The target is the bacterial enzyme 2,3,4,5-tetrahydropyridine-2,6-dicarboxylate N-acetyltransferase.

Target sequence: MKAKLDKTNPKGVHIGAGTYIAFGSVILTHDMCRAIHKDVKIGENCFIGGNSIIMPGVTLGDSCIVAAGAVVTKDVSSGTIVAGNPAVVIRENIKTKALGILINE

Starting minibinder sequence: SERRYSGERAIQILGFLYDLLMEKGNERLAREVHRFYMRFTRDLMKDPNLRMRIIREGDTATLRVRSRSVTAPAEYVEEVLRLQ

Modelled complex:
């Protein structure tokens, strides 16, 4: 209950086991400009940082970290840290356990 | 005491610290941590080897990057560090 989900398409958000979603993050599944719904898929053991925004139709792989305040407009491959608005890759080839906690140095 | 953390560890520590502060109702400090975090992230994108230091002094811990810092109750910072 710490994150906002798009109330017009709640079934359109798919979140894998062990993924943590921080306060103020927003997962959108409705493209208001085109009046269409696009599912968001988030893999296992991800960390979705506070006040971040995941745009409609985005797929995040497993073990992804979305830095706080990031605006994710494109798919994110497994094992990737993204940051900024629009979000860009800042690190690849990471591994995480539950809650998206890093397990490699 | 002083501990050093890689950029990717720092992103997680700051992220969890923000969330813990919001959970505790300390929204003013949470906002300060969030602002520090946003700036750290921008700097990290320009310097991938940037590191964060955490310096504990009694009941407080200071998270520092270059000349910028934010100070939080040591117990909250230690709780977050135990997740790592």
């Amino acid at each position: 209950m710490k994150a906002k989900l798009d109330k017009t398409n709640p079934k359109g958000v798919h979140i894998g086991a062990g993924t943590y979603i921080a306060f103020g993050s927003v997962i959108l599944t409705h493209d208001m400009c085109r009046a269409i719904h696009k599912d968001v898929k988030i893999g296992e053991n991800c960390f979705i940082g506070g006040n971040s925004i995941i745009m409609p139709g985005v797929t995040l792989g497993d073990s992804c970290i979305v830095a706080a305040g990031a605006v994710v407009t494109k798919d994110v491959s497994s094992g990737t840290i993204v940051a900024g608005n629009p979000a860009v890759v800042i690190r690849e080839n990471i591994k995480t356990k539950a809650l998206g906690i890093l397990i490699n140095e | 005491s002083e501990r050093r953390y890689s950029g990717e560890r720092a992103i997680q520590i700051l992220g969890f610290l923000y969330d813990l502060l919001m959970e505790k109702g300390n929204e003013r400090l949470a906002r300060e941590v969030h602002r520090f975090y946003m700036r750290f992230t921008r700097d990290l994108m320009k310097d991938p080897n940037l590191r964060m230091r955490i310096i504990r002094e009694g009941d407080t811990a200071t998270l520092r990057v270059r000349s910028r810092s934010v100070t939080a109750p040591a117990e909250y910072v230690e709780e977050v560090l135990r997740l790592q």

All structures and effects of sequence changes here are computed predictions, not measurements.

Trial 1. If M45W were the only difference from the starting design, our first template, would predicted binding remain the same?

Result: No, it would be expected to fall sharply. M45, on the binder's second helix, rests against target A83 and I90. Tryptophan keeps I90 and trades A83 for V88. Elsewhere, binder R9 picks up target E105, and binder E23 leaves target F23. The large, rigid ring may fit this hydrophobic patch poorly.

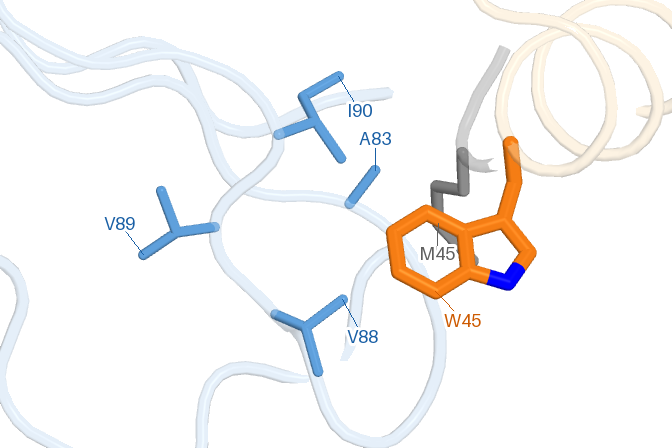
M45W beside target A83, V88 and I90, with the old side chain gray, the new one orange and target residues blue. Only one of the repeated predictions is pictured each time, with dashes for its possible hydrogen bonds; some don't hold up in repeat predictions, and the text doesn't count them.

Trial 2. Would the E8L variant be predicted to bind less well than the template?

Result: No, about as well, so the template stays. On the binder's first helix, E8 forms a salt bridge with target R91 and touches L102. Leucine instead leans on target I81 and R91, and the backbone hydrogen bond from binder P48 to R91 disappears. New nonpolar contact, plus a hydrogen bond between binder S6 and target E105, may offset the losses.

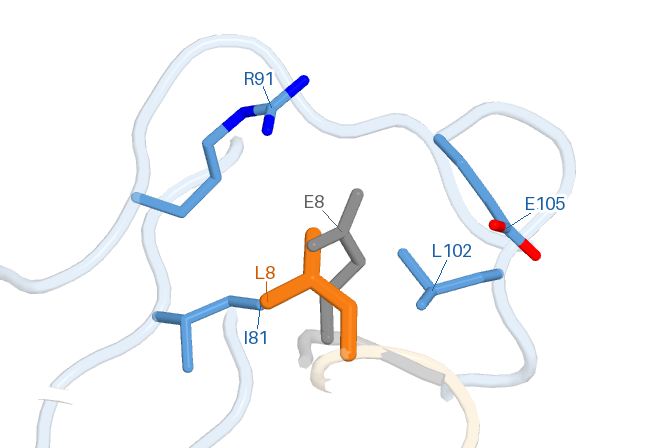
E8L with target I81, R91, L102 and E105.

Trial 3. What's the call on D19W: keep, cut, or indifferent?

Result: Cut; predicted binding worsens greatly. D19, on the binder's first helix, nestles against target Y20, A22 and F23, hydrogen bonding to Y20 and the backbone of F23. With tryptophan, the binder cannot be placed reliably. A likely reason is that the bulky ring needs more room and cannot accept hydrogen bonds as aspartate does.

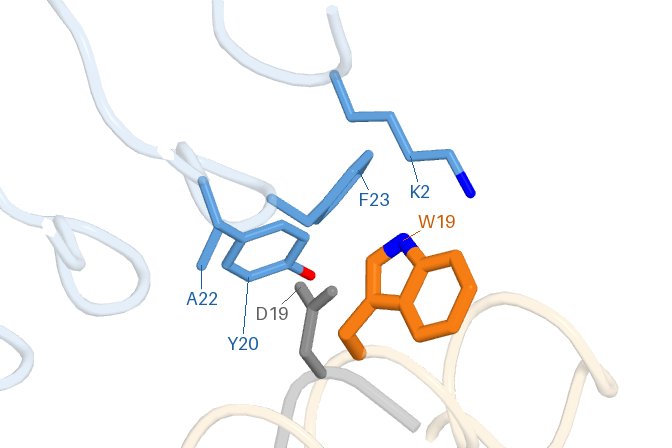
D19W with target Y20, A22 and F23.

Trial 4. Is I11W expected to improve, impair, or maintain binding?

Result: It likely impairs it, by a wide margin. Binder I11, on the first helix, sits against target A67. Tryptophan keeps that contact and reaches target I90, but its neighbors rearrange: binder Q12 trades target I65 and L102 packing for F47, and binder Y18 loses its hydrogen bond to target N51. The extra bulk seems to disturb how the helix sits.

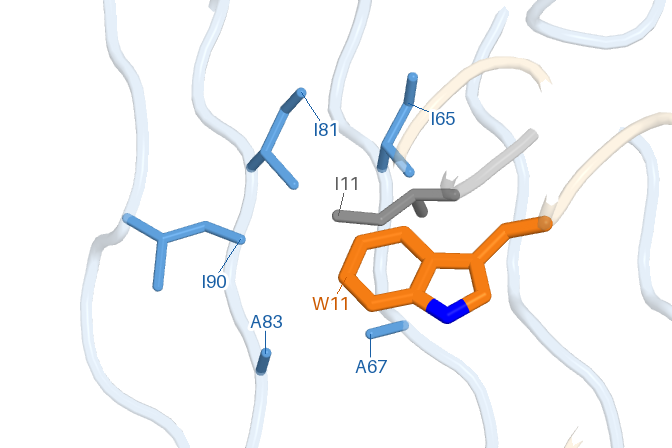
I11W with target I65, A67, I81 and I90.

Trial 5. How does G15F alter the predicted interaction between binder and target?

Result: The modelled interaction is greatly diminished. G15, on the binder's first helix, only grazes target F47, and the phenylalanine variant has no dependable bound arrangement. Sparse contact need not mean spare room: having no side chain may be what lets the helix lie close to the target here.

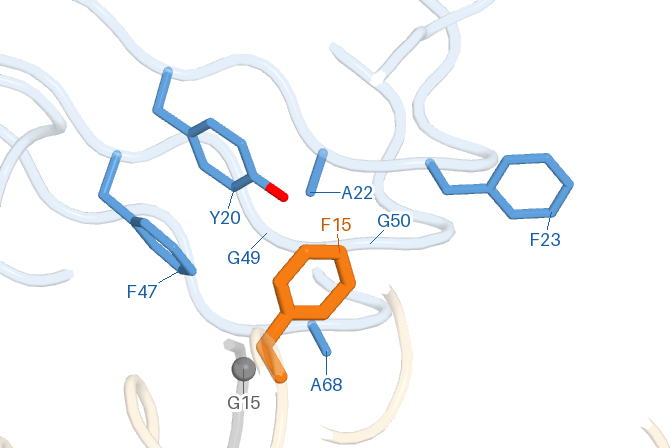
G15F among target Y20, F23, F47, G50 and A68.

Trial 6. True or false: with I11Q/Y18D/E23K/Y37F, the binder is no longer predicted to bind as well as the template?

Result: True, it is predicted to bind far less well. On the binder's first helix, Q11 only brushes target A67 and its surroundings, D18 gives up tyrosine's contacts with target G50 and N51, and K23 loses target F23. On the second, F37 still meets target A68 but lacks the hydroxyl to hydrogen bond with its backbone. No single loss can be blamed.

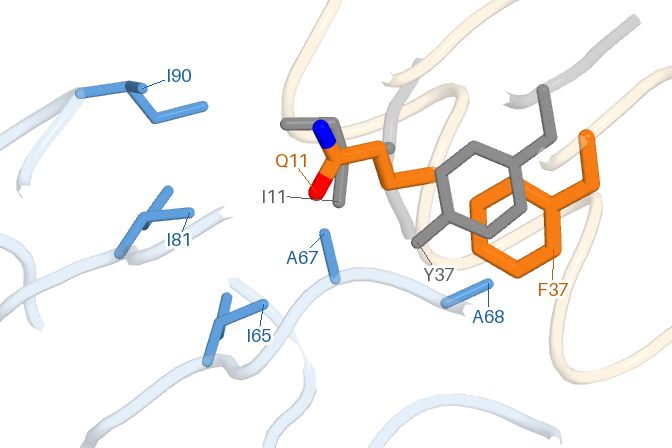
I11Q and Y37F with target I65, A67, A68, I81 and I90.

Trial 7. If Q12L were the only difference from the template, would predicted binding remain the same?

Result: No, it would be expected to increase, and Q12L joins the template. Q12, on the binder's first helix, lies among target I65, I101 and L102, hydrogen bonding to the backbone of G100 and L102. Leucine gives up those bonds, keeps the hydrophobic neighbors and adds packing against target F47 and G100. Binder R9 also loses its hydrogen bond to target L102. A nonpolar side chain apparently suits this greasy pocket well enough to outweigh the missing bonds.

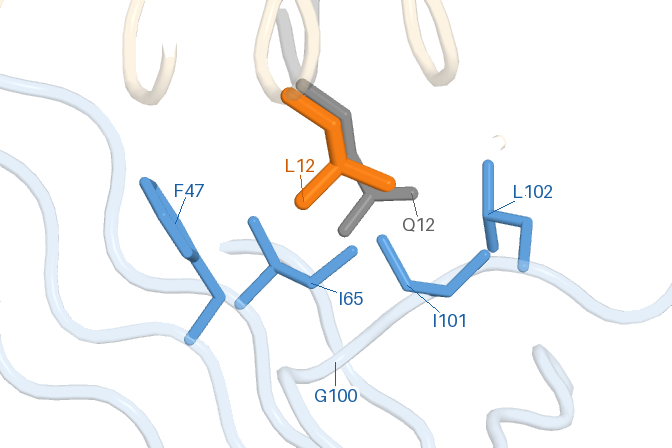
Q12L with target F47, I65, G100, I101 and L102.

Trial 8. Would the D19F/Y37F/L83M/Q84L variant be predicted to bind less well than the template?

Result: Yes, far less well, and its position on the target is uncertain. The new phenylalanines remove the groups with which binder D19 hydrogen bonds to target Y20 and F23, and binder Y37 to target A68. L83 and Q84, at the binder's C-terminus, only skim the target around I101. Given D19W, another large ring at position 19 is a reasonable suspect, though it isn't tested alone.

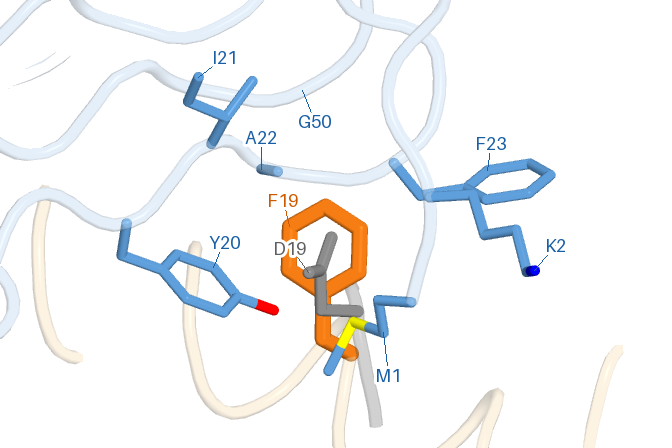
D19F with target Y20, A22, F23 and G50.

Trial 9. Keep, cut, or indifferent: what's the call on I11V/F16G/D19L/Y37F?

Result: Cut; predicted binding drops steeply, and no trustworthy complex emerges. In the template, F16 on the binder's first helix fills a patch formed by target Y20, F47, L99 and I101. Glycine removes that ring and tends to loosen helices. The other changes shorten the side chain facing target A67 and strip hydrogen bonding groups from binder positions 19 and 37. Any of these could contribute.

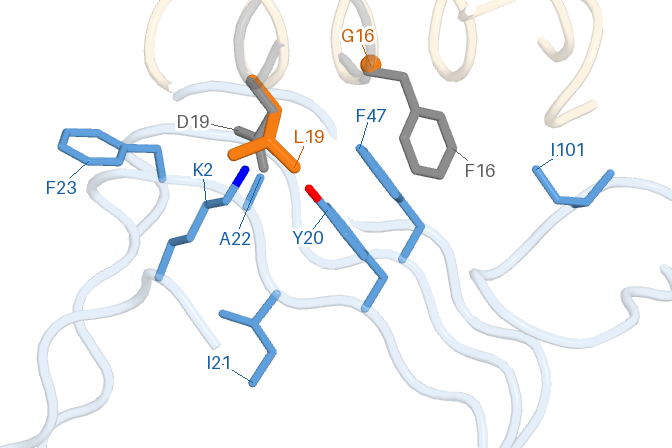
D19L and F16G, with the variant laid onto the earlier design's pose, near target Y20, F23, F47 and I101.

Trial 10. Should we expect M45L to improve, impair, or maintain binding?

Result: It likely maintains it, and the template keeps methionine. Leucine on the binder's second helix holds on to target I90 and swaps A83 for V88. Tryptophan has the same partners and fares much worse, so the difference probably lies in size or shape.

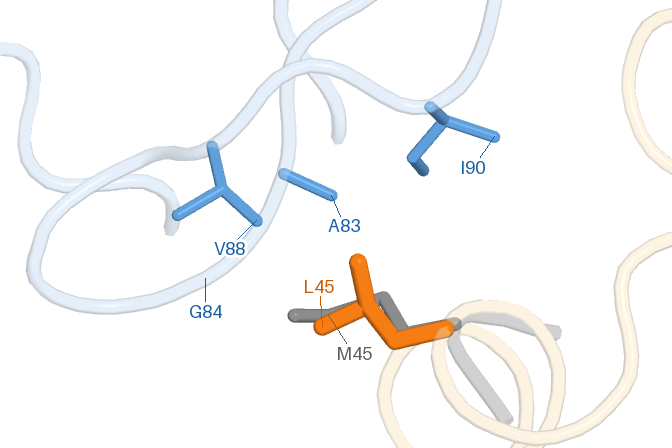
M45L with target A83, G84, V88 and I90.

Trial 11. What does M45R do to the modelled interaction?

Result: It leaves the predicted interaction essentially unaltered, so M45 stays again. Arginine also moves from target A83 and I90 to V88 and I90. Its flexible hydrocarbon stem can plausibly stand in for methionine while the charged tip stays near water.

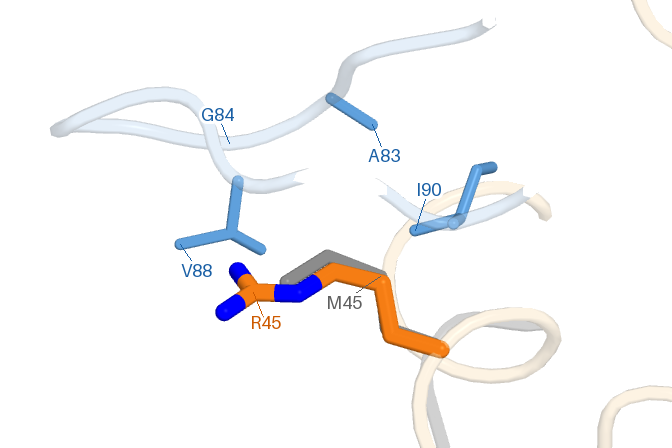
M45R with target A83, G84, V88 and I90.

Trial 12. True or false: D19N/M38A/P48E/Q84V leaves predicted binding weaker than the template's?

Result: True, it is predicted to be much weaker. Yet binder N19 preserves the hydrogen bonds to target Y20 and F23, and binder loop residue E48 keeps proline's backbone bond to target R91. On the binder's second helix, A38 loses methionine's contact with target G69, while terminal V84 remains marginal. These modest differences don't explain so large a drop.

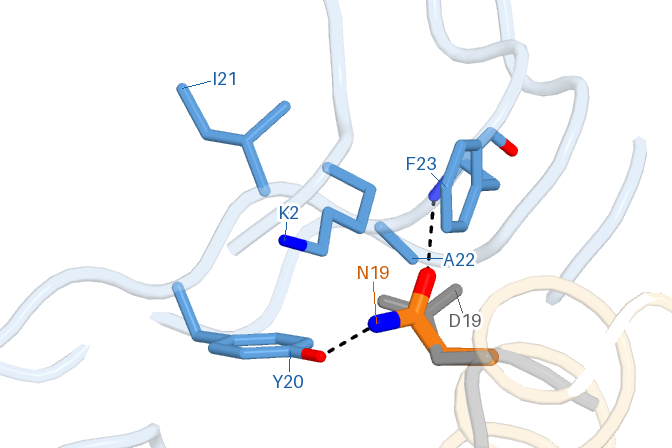
D19N with target Y20, I21, A22 and F23.

Trial 13. With L12Y as the only difference from the template, would predicted binding stay the same?

Result: No, it would be expected to decrease greatly. Binder L12 fits among target F47, I65, G100, I101 and L102, whereas the tyrosine variant finds no convincing placement. The pocket accommodates glutamine and favors leucine, so a long, rigid aromatic side chain is probably more than it can hold.

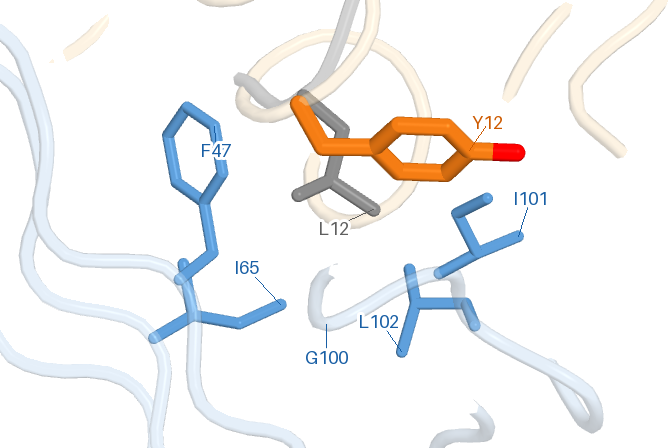
L12Y with target F47, I65, G100, I101 and L102.

Trial 14. Would R9L/L12I/F16V/Y18S be expected to bind less well than the template?

Result: Yes, much less well, with a bound structure too uncertain to read. All of these sit on the binder's first helix. In the template, R9 touches target L102, L12 and F16 cover the surface around target F47 and I101, and Y18 meets target F23, G50 and N51. Valine and serine cover less area, and the beta-branched isoleucine and valine suit helices less well than leucine. Both effects may matter, but they can't be separated here.

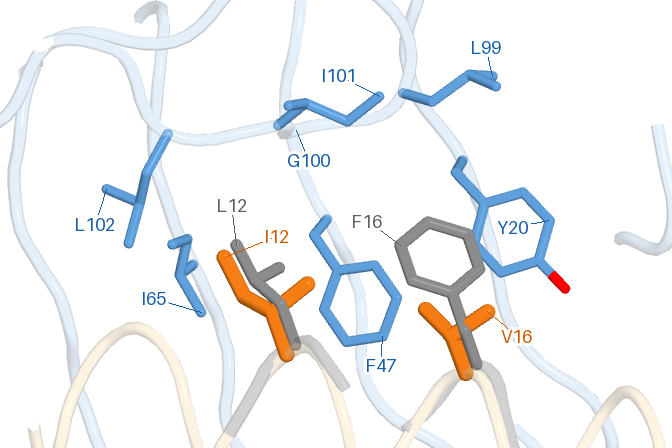
L12I and F16V with target Y20, F47, I65, L99 and I101.

Trial 15. What's the verdict on D19P: keep, cut, or indifferent?

Result: Cut; computed binding is far worse. Proline makes only glancing contact with target Y20, A22 and F23, and aspartate's hydrogen bonds are gone. It also lacks the backbone NH that a helix relies on, so it may distort the binder's first helix.

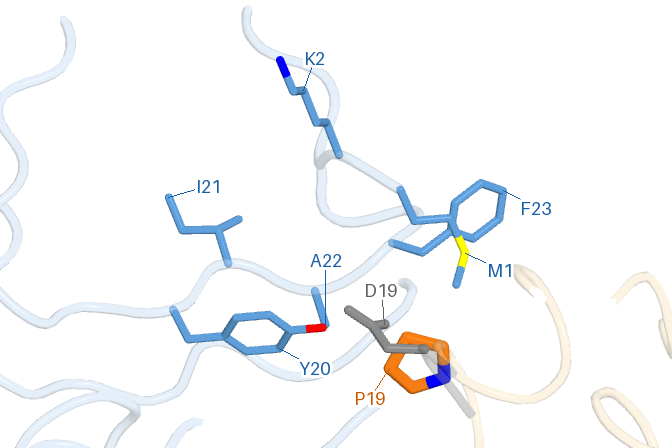
D19P with target Y20, I21, A22 and F23.

Trial 16. Is R9H/Y18A/Y37D/L83M predicted to improve, impair, or maintain binding?

Result: It likely improves it substantially, and the whole set enters the template. Binder H9 keeps arginine's contact with target L102. Binder A18 still touches target F23 but lets go of G50 and N51, and binder D37 stays against target A68 without tyrosine's hydrogen bond. On the binder's third helix, M83 settles onto target I101, which leucine hardly reaches.

Meanwhile, binder H34 gains contact with target F23 and G50, and binder M38 leaves target G69. One reading is that removing the bulky tyrosines lets the second helix reseat, with H34 taking over surface that Y18 vacates. No individual change can claim the credit.

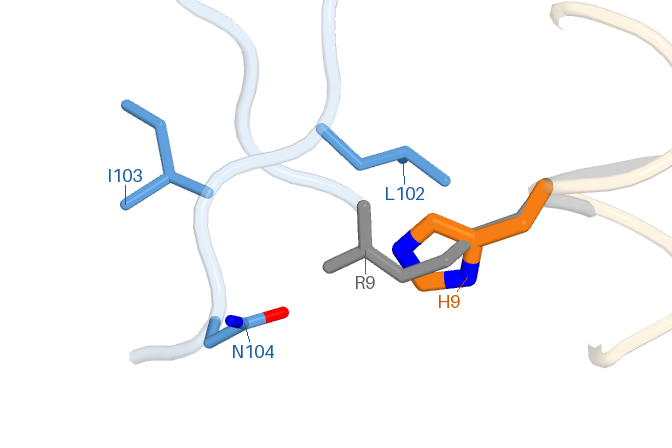
R9H with target L102, I103 and N104.

Trial 17. How does I11L alter the computed interaction?

Result: The predicted interaction is about the same, so the template keeps I11. Both side chains reach from the binder's first helix to target A67. Alongside I11W, this suggests that a medium-sized aliphatic residue suits the spot and its exact branching matters little.

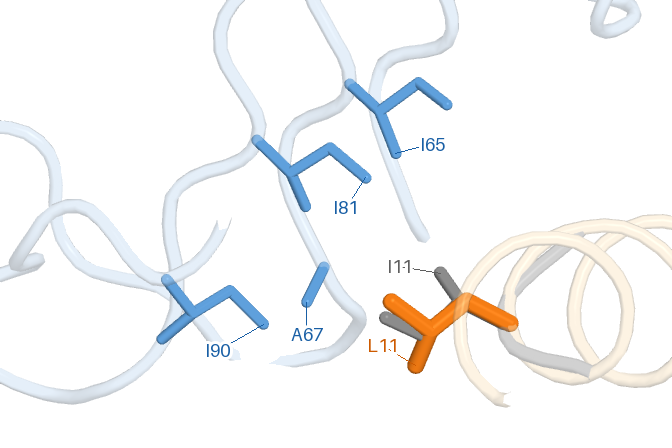
I11L with target I65, A67, I81 and I90.

Trial 18. True or false: with D19L, predicted binding falls short of the template's?

Result: True, it is predicted to bind less well, and D19 stays. In this template, binder D19 has a salt bridge with target K4 as well as its hydrogen bonds to Y20 and the F23 backbone. Leucine still lies against target Y20, A22 and F23 and adds F47, but makes none of those polar bonds. Binder F16 also loses contact with target Y20. Leucine seems to fit the space without making up for aspartate's chemistry.

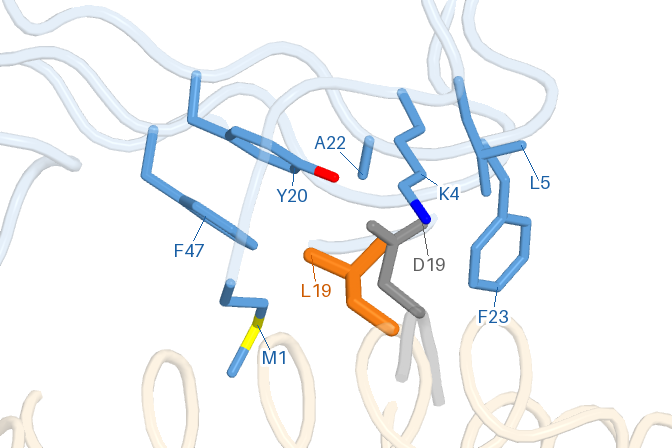
D19L with target K4, Y20, A22, F23 and F47.

The best design overall is the template from trial 16. It carries R9H/Q12L/Y18A/Y37D/L83M, has a confidently modelled interface and is predicted to bind far better than the starting design.

Final sequence: SERRYSGEHAILILGFLADLLMEKGNERLAREVHRFDMRFTRDLMKDPNLRMRIIREGDTATLRVRSRSVTAPAEYVEEVLRMQ

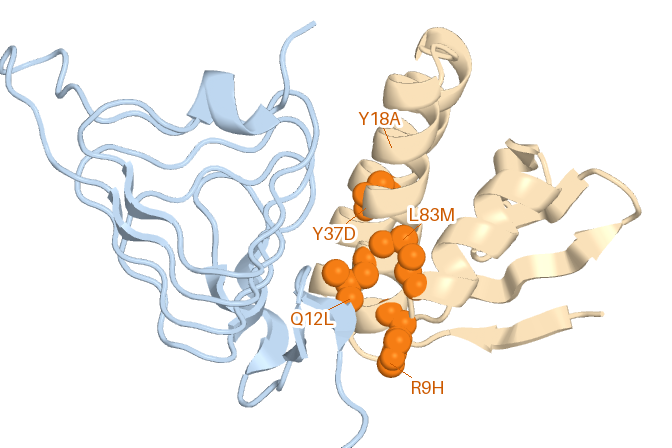
The whole final complex, with the target pale blue, the binder pale orange and side chains that differ from the start as orange spheres.

So what does this target want from a binder? The predictions favor a first helix that lies close to the target and presents hydrophobic side chains of well-matched size. Leucine is the best residue tried at binder position 12, in the pocket lined by target F47, I65, I101 and L102. Isoleucine or leucine suits binder position 11, over target A67, and glycine is far preferable to phenylalanine at 15. Binder F16 covers target Y20, F47, L99 and I101, though it is never changed alone. At binder position 19, the predictions favor aspartate, which bonds to target K4, Y20 and the F23 backbone.

Around that core, they favor binder H9, A18, D37 and M83 as a group, with H34 lying against target F23, G50, N51 and A68. Other binder positions are more forgiving: 8 takes glutamate or leucine, and 45 takes methionine, leucine or arginine.

The predictions argue against proline or a hydrophobic replacement at binder position 19, and most consistently against adding large aromatic rings. At each of binder positions 11, 12, 15, 19 and 45, one such change is enough to make predicted binding far worse.